The site on this target sets a mixed chemical problem. Two neighbouring tryptophans and several aliphatic side chains offer non-polar surface that a binder can cover, but they sit among polar strand residues, a glycine-containing loop and two acidic side chains. A binder therefore has to bury greasy surface while still giving hydrogen-bonding partners to the polar groups it covers. The target is a DUF1036 domain-containing protein from Roseibium, and the binder is a nanobody, a single antibody domain that reaches its target mainly through three loops, CDR1 to CDR3. All structures and all verdicts on binding below were computed; none was measured. Residues are numbered sequentially along each chain.

Target sequence: MAAARLAVFLCAVALANTAEAGLRVCNGSVDLVNIAIGYETEDGLRTEGWWTITANACSQVLQEPLRQTKYYLHVADGFSESRLGGDITLCIREEKFVLYDGDQCWQRGLIEADFFQIETEGAEDWTVLLSYD

Starting nanobody: QVQLVETGGGLVQPGGSLKLSCAASGSNLSDYWVGWYRQAPGKQRELVATMTSDGRINSEDSVKGRFTISRDNAKNTVYLQMNSLKPEDTAVYYCNAYTETPPAKQYWGQGTQVTVSS

Predicted starting complex, target first:
């Protein structure tokens, strides 16, 4: 147990020391994924789409040093079906979007989508690896 | 909406060759990224080769030099030329296409069986 936790910690530290600032998402599957992100801003909870990440590729989704400790990720396949469950429901659109406030999606003519929570622990850079069975 | 149909699979001896075809209907593939994937029994589907809409090719190391992806936009068809076939190449081969503008739409064919056996 101690060795496994140390290995995970060292990998996170290595990524923080050598990675580009911001949020990087890597797709470990053969199916492409479409990504939307969410995070708190002074104007409310922002959601933004889309990034397409092909098989075994990475995308730098946020370029600036991370300022929040919690980020949200929606992962869909090439048919707009959600690939991951989620901790929270937020709003999206089918086309490219930037939205504020993650509630009342239907009343606003928007789509509800499940977002998975990412805890960055204060790091200025973070890498998410999407891996499916 | 795009439909993809693979043909050209079959049984071949080691060292032999096959050429797979993927005919598309419903949309012109010229603006799509295209690719070939394969799935051996009990394994995950894996990338074989891809081609961008402007013609840049990427191939997996295990098939590099032996397999060549190509396309003929006039025929709306993607090809995979497979040379120096090995038993390890035995799999169902799938054609794939997807749009470049996020959020991408992805289309798969039904697959064609390639069996390399003596």
């Amino acid at each position: 147990m101690a060795a496994a936790r140390l290995a995970v910690f060292l990998c996170a530290v290595a990524l923080a020391n050598t990675a580009e600032a911001g949020l990087r998402v890597c797709n470990g599957s053969v199916d492409l994924v479409n990504i939307a992100i969410g995070y708190e801003t002074e104007d409310g909870l922002r959601t933004e789409g889309w990034w397409t990440i092909t098989a075994n590729a990475c995308s730098q989704v946020l370029q600036e040093p991370l300022r929040q400790t919690k980020y949200y990720l929606h992962v869909a396949d090439g048919f707009s079906e959600s690939r991951l469950g989620g901790d929270i429901t937020l709003c999206i659109r089918e086309e490219k979007f930037v939205l504020y406030d993650g509630d009342q999606c239907w009343q606003r003519g928007l789509i509800e989508a499940d977002f998975f929570q990412i805890e960055t622990e204060g790091a200025e850079d973070w890498t998410v690896l999407l891996s499916y069975d | 909406q795009v439909q993809l149909v693979e043909t050209g699979g079959g049984l071949v001896q080691p060292g032999g060759s096959l050429k797979l075809s993927c005919a598309a209907s419903g949309s012109n593939l010229s603006d799509y990224w295209v690719g070939w994937y394969r799935q051996a029994p009990g394994k995950q589907r894996e990338l074989v080769a891809t081609m961008t809409s402007d013609g840049r090719i990427n191939s997996e190391d295990s098939v590099k030099g032996r397999f060549t992806i190509s396309r003929d936009n006039a025929k709306n068809t993607v090809y995979l030329q497979m040379n120096s076939l090995k038993p390890e190449d035995t799999a169902v081969y799938y054609c794939n296409a997807y749009t470049e503008t996020p959020p991408a739409k992805q289309y798969w064919g039904q697959g064609t069986q390639v069996t390399v056996s003596s």

In the starting model, CDR3 did most of the work. The binder's Tyr98 lay against the target's Leu32 and Thr54, Pro102 covered Trp50, Trp51 and Thr52, and Pro103 touched Asn34 and Trp50. Ala104 contacted Leu32 and Thr52, and its backbone hydrogen-bonded to Asn34 and Thr52. Gln106 touched Leu32, its side chain hydrogen-bonded to the Leu32 backbone, and its own backbone paired with that of Gly78. From the framework, Tyr37 and Arg45 both rested on Val30. This was the first working design.

## Round 1

P102W + P103Y exchanged both CDR3 prolines for large aromatics. The pair was predicted to impair binding severely, and the working design was unchanged. Before, Pro102 had covered Trp50, Trp51 and Thr52, while Pro103 had met Asn34 and Trp50. Afterwards neither new side chain could be placed reliably. Extra aromatic surface might seem suited to tryptophans, but the added bulk may not have fitted in the space the compact prolines had filled.

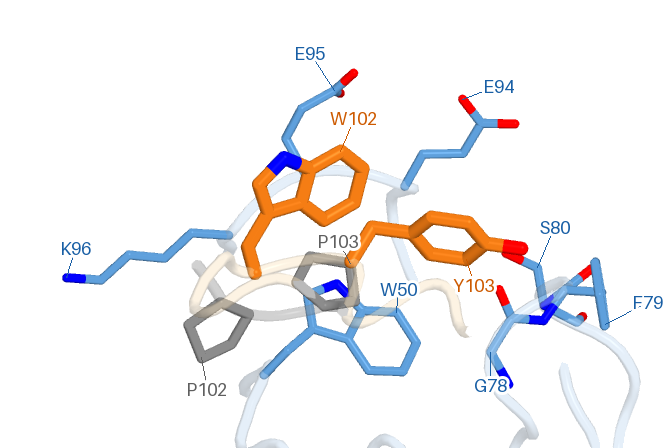
P102W + P103Y in orange over the earlier side chains in gray, with target residues including Trp50, Gly78 and Glu94 in blue; the variant is laid onto the earlier design's pose. Throughout, dashed lines are the polar contacts of just the one model drawn; the description keeps to bonds found in a majority of the models.

## Round 2

Y98F + P102G + K105R changed three CDR3 positions. The variant ranked far lower than the working design, which was kept. Tyr98 had touched Leu32 and Thr54, Pro102 had covered the two tryptophans and Thr52, and Lys105 had only grazed Gly78 and Ser80. The model gave no dependable position for any of the three new residues. Glycine has no side chain to cover the tryptophans, a plausible contributor, though the three replacements were not separated.

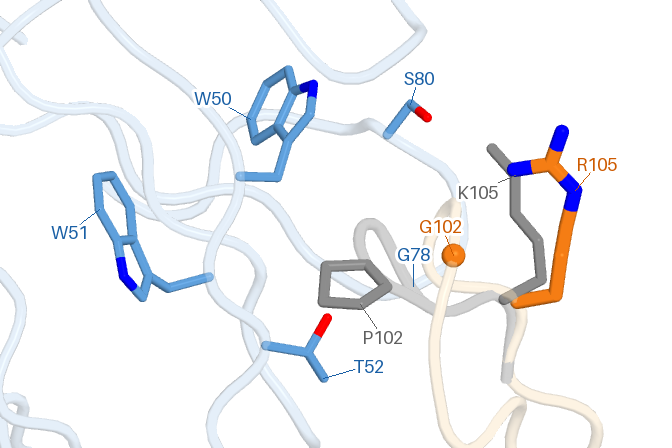
P102G and K105R beside target residues Trp50, Trp51, Thr52, Gly78 and Ser80, with the variant laid onto the earlier design's pose.

## Round 3

N28D + Y98F paired a CDR1 replacement with one in CDR3. Predicted binding was essentially level with that of the working design, so neither was carried forward. Residue 28 had no lasting contact with the target as asparagine or as aspartate. Phe98 kept the contacts of Tyr98 with Leu32 and Thr54, which suggests that the aromatic ring mattered more there than the hydroxyl. The Gln106 side chain lost its hydrogen bond to the Leu32 backbone, with no clear cost in the ranking.

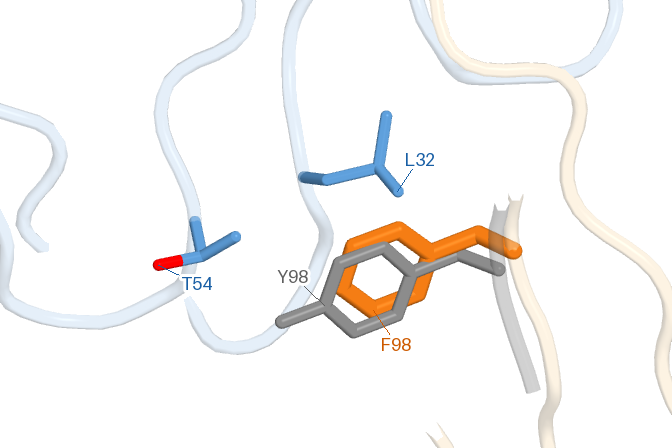
Y98F beside target residues Leu32 and Thr54.

## Round 4

Y98W + P103S enlarged one CDR3 side chain and made another small and polar. Together they were predicted to weaken binding greatly, and the working design stood. Tyr98 had rested on Leu32 and Thr54, and Pro103 on Asn34 and Trp50; neither replacement settled into a trustworthy position. Serine offers less non-polar surface to Trp50 than proline does, and tryptophan is bulkier than tyrosine. Either change could have contributed.

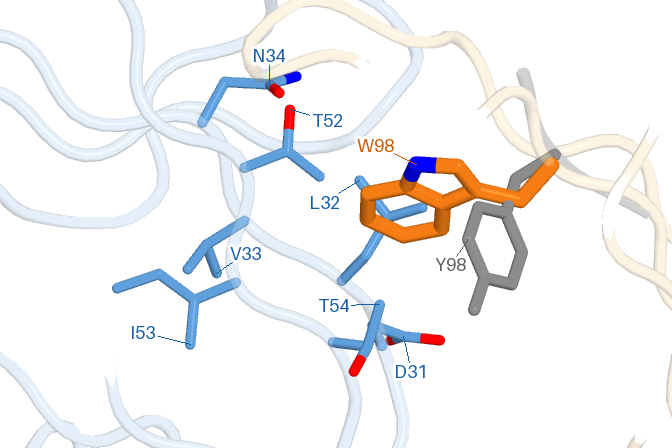
Y98W near target residues Asp31, Leu32, Asn34, Thr52 and Thr54, with the variant laid onto the earlier design's pose.

## Round 5

P103L + K105R + Q106W altered three positions near the end of CDR3. The result ranked far below the working design, and none of the three was retained. Pro103 had touched Asn34 and Trp50, Lys105 had made only marginal contact with Gly78 and Ser80, and Gln106 had combined contact with Leu32 and hydrogen bonds to Leu32 and Gly78. All three new side chains were left without a confident placement. Tryptophan is much larger than glutamine and cannot reproduce its amide chemistry, which may have disturbed this edge of the interface.

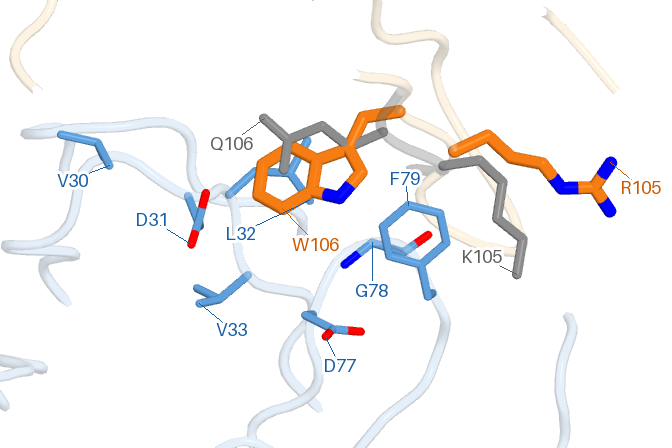
Q106W and K105R near target residues Val30, Leu32, Gly78 and Phe79, with the variant laid onto the earlier design's pose.

## Round 6

Y98F + P103D combined a conservative aromatic replacement with a new negative charge. Binding was predicted to be much poorer, leaving the working design in place. The earlier contacts were those of Tyr98 with Leu32 and Thr54 and of Pro103 with Asn34 and Trp50; the model could not position either new residue with confidence. Since Y98F had been tolerated alongside N28D, suspicion falls on P103D, which put a charge where a non-polar residue had met Trp50.

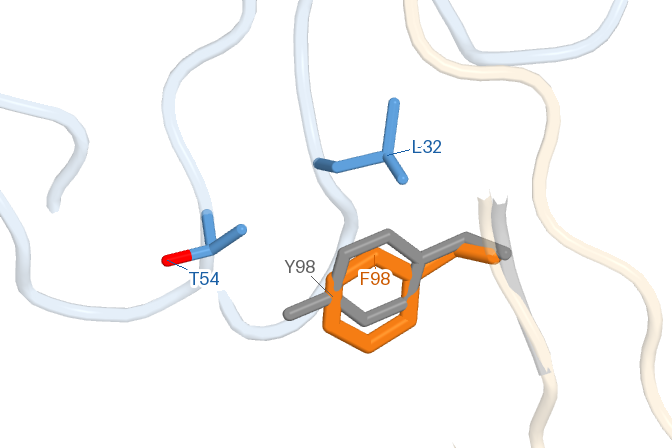
Y98F beside target residues Leu32 and Thr54, with the variant laid onto the earlier design's pose.

## Round 7

Y98F + P103V + A104Q replaced three CDR3 residues. This variant, too, fell far behind the working design in predicted binding and was set aside. Tyr98 and Pro103 had made the contacts already described, while Ala104 had touched Leu32 and Thr52 and hydrogen-bonded through its backbone to Asn34 and Thr52. No reliable arrangement emerged for the new side chains. Glutamine is longer and more polar than alanine and may have crowded this close contact, although P103V could equally have been responsible.

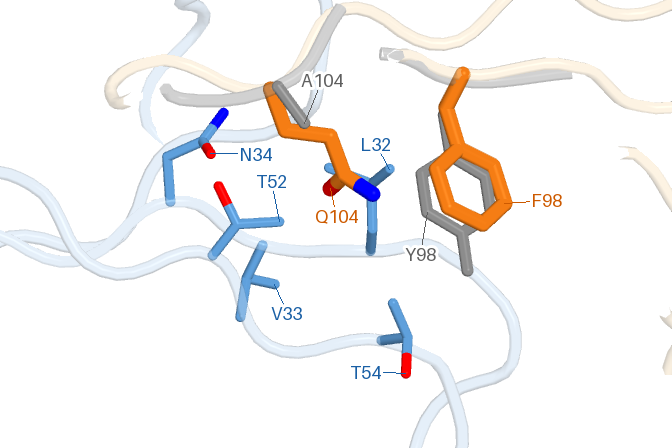
A104Q and Y98F near target residues Leu32, Asn34, Thr52 and Thr54, with the variant laid onto the earlier design's pose.

## Round 8

Y98W + P103L introduced two larger non-polar side chains. The combination ranked much lower, so the working design carried on. Tyr98 had contacted Leu32 and Thr54, and Pro103 had contacted Asn34 and Trp50, but the replacements had no well-defined positions. Leucine is non-polar like proline, so greasiness alone was apparently not enough to preserve the interface; the added size of either residue may have counted against it.

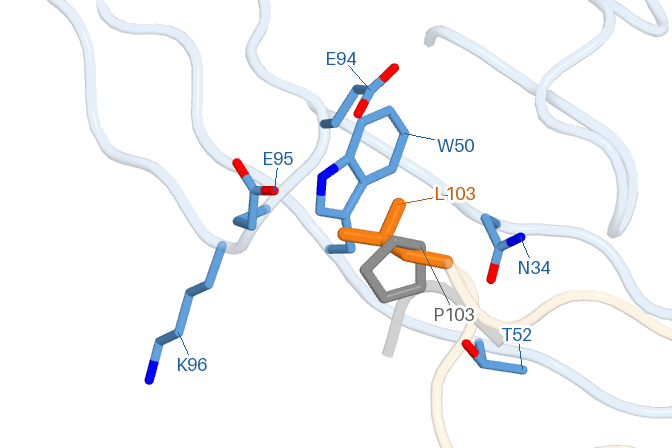
P103L near target residues Asn34, Trp50, Thr52 and Glu94, with the variant laid onto the earlier design's pose.

## Round 9

Y98D + P102Y + Q106R brought in an acid, an aromatic and a base. Predicted binding dropped sharply, and the working design was not altered. The three original residues had covered Leu32, Thr54, Trp50, Trp51 and Thr52, and Gln106 had also hydrogen-bonded to Leu32 and Gly78. None of the new residues was confidently placed. Aspartate would put a charge against non-polar Leu32, a likely penalty, but the separate effects cannot be told apart.

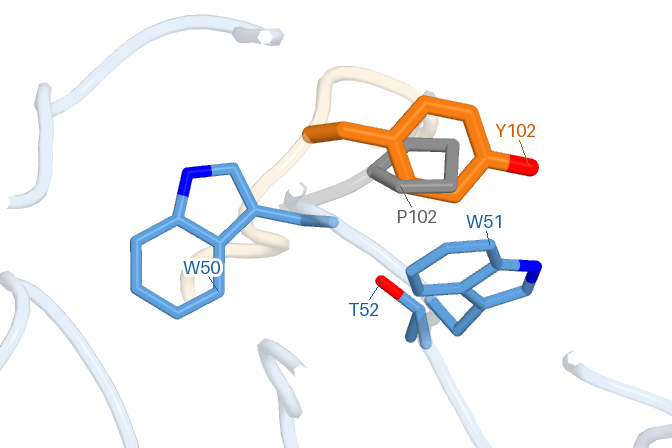
P102Y beside target residues Trp50, Trp51 and Thr52.

## Round 10

Y98P + P103A + A104V changed three contacting residues while keeping all of them non-polar. The trio was predicted to impair binding by a wide margin and was not adopted. Tyr98 had reached Leu32 and Thr54, Pro103 had reached Asn34 and Trp50, and Ala104 had joined side-chain contact to backbone hydrogen bonds. The replacements found no dependable pose. Losing the aromatic ring at position 98 probably removed useful surface, but the other two changes may have mattered as much.

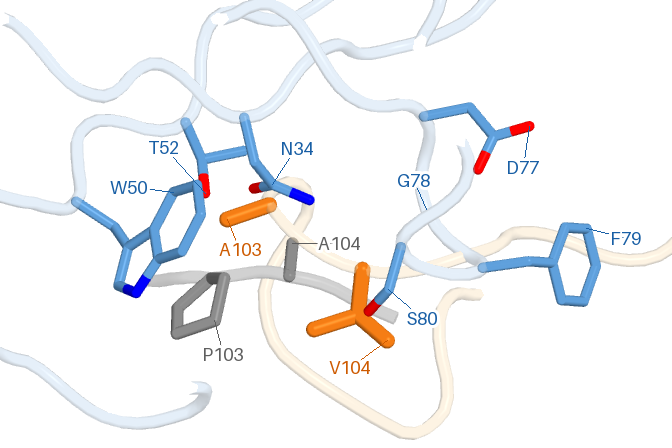
A104V and P103A near target residues Asn34, Trp50, Thr52 and Gly78, with the variant laid onto the earlier design's pose.

## Round 11

Y32K + Y98H replaced a tyrosine in CDR1 and another in CDR3. The pair was predicted to improve binding, and both replacements entered the working design. Residue 32 had no steady target contact before or after. His98 kept the contact with Leu32 but gave up the one with Thr54. Elsewhere, the binder's Trp108 gained a hydrogen bond to the target's Asp31, which may have offset that loss. The share due to each replacement remains unknown.

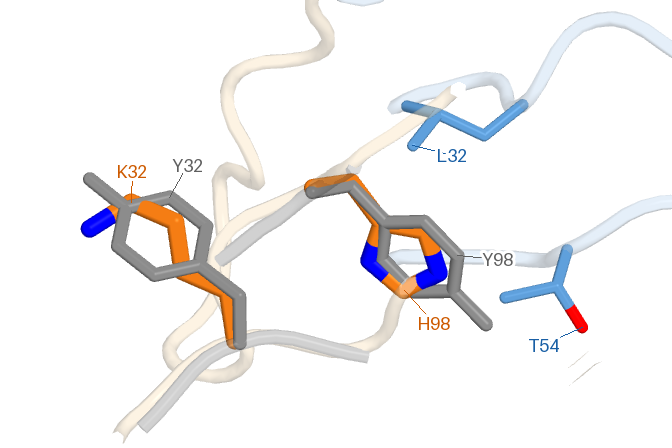
Y98H and Y32K, with target residues Leu32 and Thr54 shown.

## Round 12

N28S + W33T + Q106A made two changes in CDR1 and one in CDR3. The new variant ranked higher than the working design, and all three replacements were carried forward. Neither position 28 nor position 33 touched the target steadily in either version. In the preceding model Gln106 had contacted Leu32, Gly78 and Phe79; Ala106 kept Leu32 and Gly78, along with the backbone pairing to Gly78, but lost Phe79. The small residue evidently sufficed for the main contacts, yet nothing in them explains the gain.

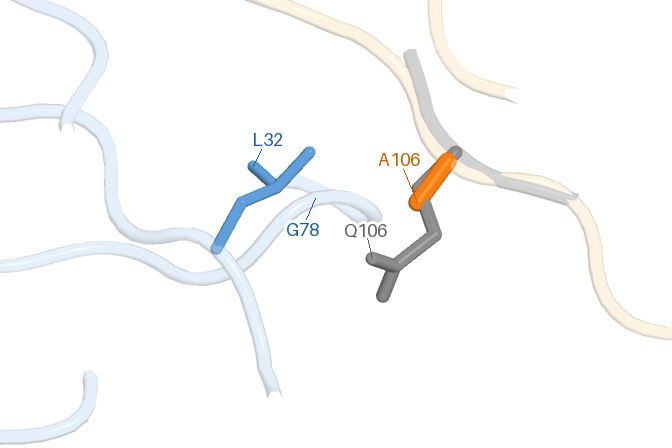
Q106A beside target residues Leu32 and Gly78, with the old binder laid onto the new pose.

## Round 13

P102Y + A104G + K105L were tested on the updated working design. They ranked far lower, and the design was left as it was. Pro102 still covered Trp50, Trp51 and Thr52, Ala104 still combined contacts to Leu32 and Thr52 with backbone hydrogen bonds, and Lys105 just brushed Gly78. The replacements could not be positioned reliably. Glycine removes the small non-polar side chain of Ala104, while tyrosine is far bulkier than proline; either could have contributed.

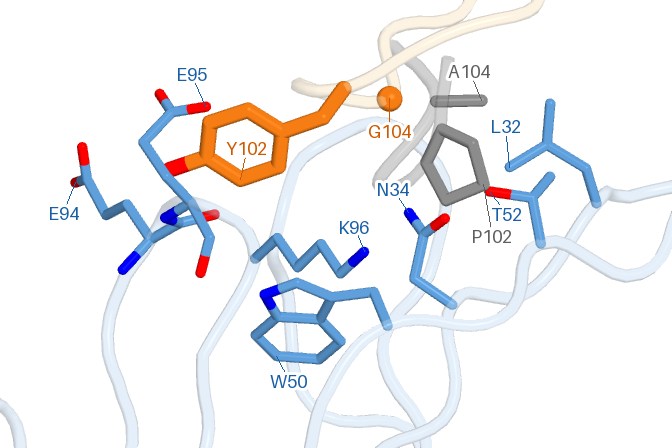
P102Y and A104G near target residues Leu32, Asn34, Trp50 and Thr52, with the variant laid onto the earlier design's pose.

## Round 14

P102G + P103G + A106S stripped both prolines and added a hydroxyl at position 106. Binding was predicted to suffer heavily, and the working design persisted. The prolines had covered Trp50, Trp51, Thr52 and Asn34, while Ala106 had met Leu32 and Gly78. No new residue had a confident pose. Two glycines remove the non-polar side chains facing the tryptophans, the likeliest loss, though A106S was not tested apart from them.

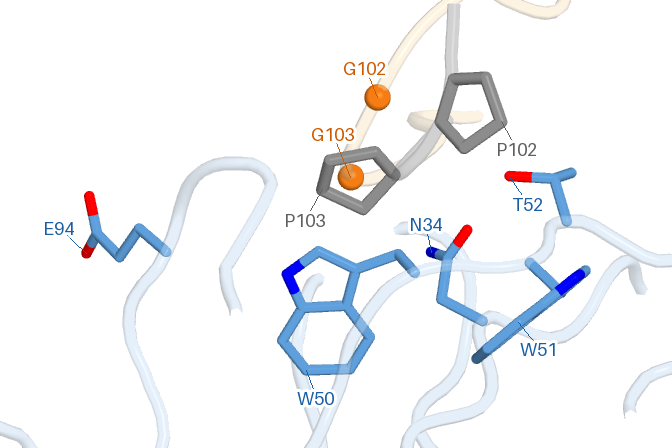
P102G and P103G near target residues Asn34, Trp50, Trp51 and Thr52, with the variant laid onto the earlier design's pose.

## Round 15

P102T + A104V left Pro103 untouched. Even so, the variant ranked far below the working design and was not kept. Pro102 had rested on Trp50, Trp51 and Thr52, and Ala104 had held its contacts and backbone hydrogen bonds to the strands; neither replacement was placed with confidence. Threonine is more polar than proline, and valine is bulkier than alanine, so the fit may have suffered at either point.

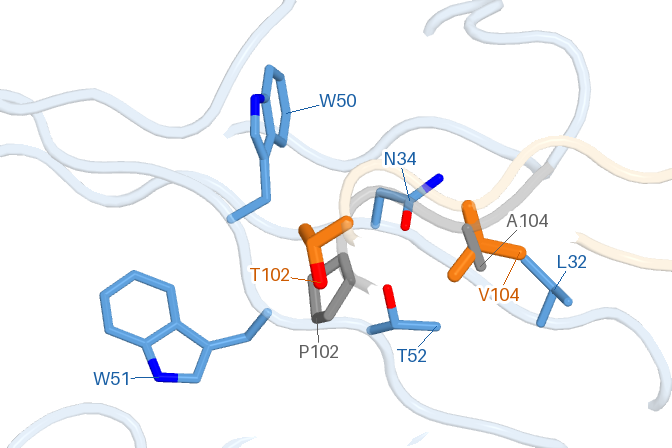
A104V and P102T near target residues Leu32, Asn34, Trp50, Trp51 and Thr52.

## Final design

The best design overall was the one reached in round 12, carrying N28S, Y32K, W33T, Y98H and Q106A. It was predicted to bind far better than the starting nanobody, with a confidently modelled interface. The Trp108 hydrogen bond seen in round 11 was not among its main contacts.

Final nanobody: QVQLVETGGGLVQPGGSLKLSCAASGSSLSDKTVGWYRQAPGKQRELVATMTSDGRINSEDSVKGRFTISRDNAKNTVYLQMNSLKPEDTAVYYCNAHTETPPAKAYWGQGTQVTVSS

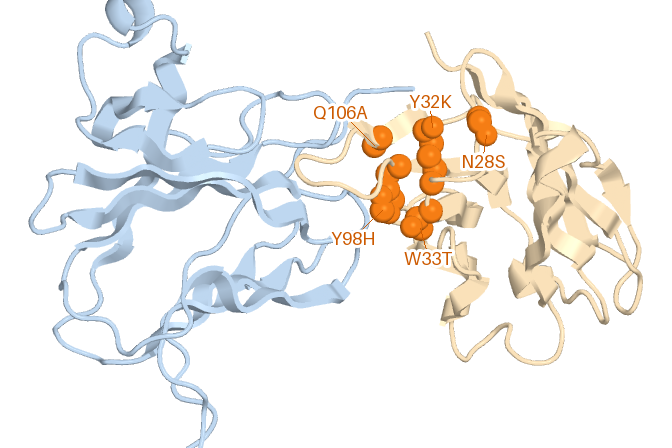
The whole final complex, with the target in pale blue, the binder in pale orange and the side chains that differ from the start as orange spheres.

## What this target wants from a binder

The predictions favor a compact, non-polar CDR3 centre. Pro102 over Trp50, Trp51 and Thr52, and Pro103 over Asn34 and Trp50, are best kept: larger, smaller and more polar replacements all accompanied large predicted losses, though never as single changes. Ala104 also looks worth keeping, with its small side chain and backbone hydrogen bonds to Asn34 and Thr52; glycine, valine and glutamine appeared only in variants that ranked far lower.

Position 98 has more latitude. It seems to want a ring against Leu32: phenylalanine was tolerated in one pairing, and histidine was part of an improvement. Tryptophan, aspartate and proline appeared only in poor combinations. At position 106, small alanine kept the Leu32 and Gly78 contacts within an improved design, while tryptophan, arginine and serine came only with unfavorable partners. Tyr37 and Arg45, both resting on Val30, were never varied, so their importance is untested.

Positions 28, 32 and 33 made no steady contact, yet changes there accompanied both gains; their contribution remains open. The most cautious course is to preserve the Pro102-Pro103-Ala104 core, avoid bulk or charge within it, and explore around it.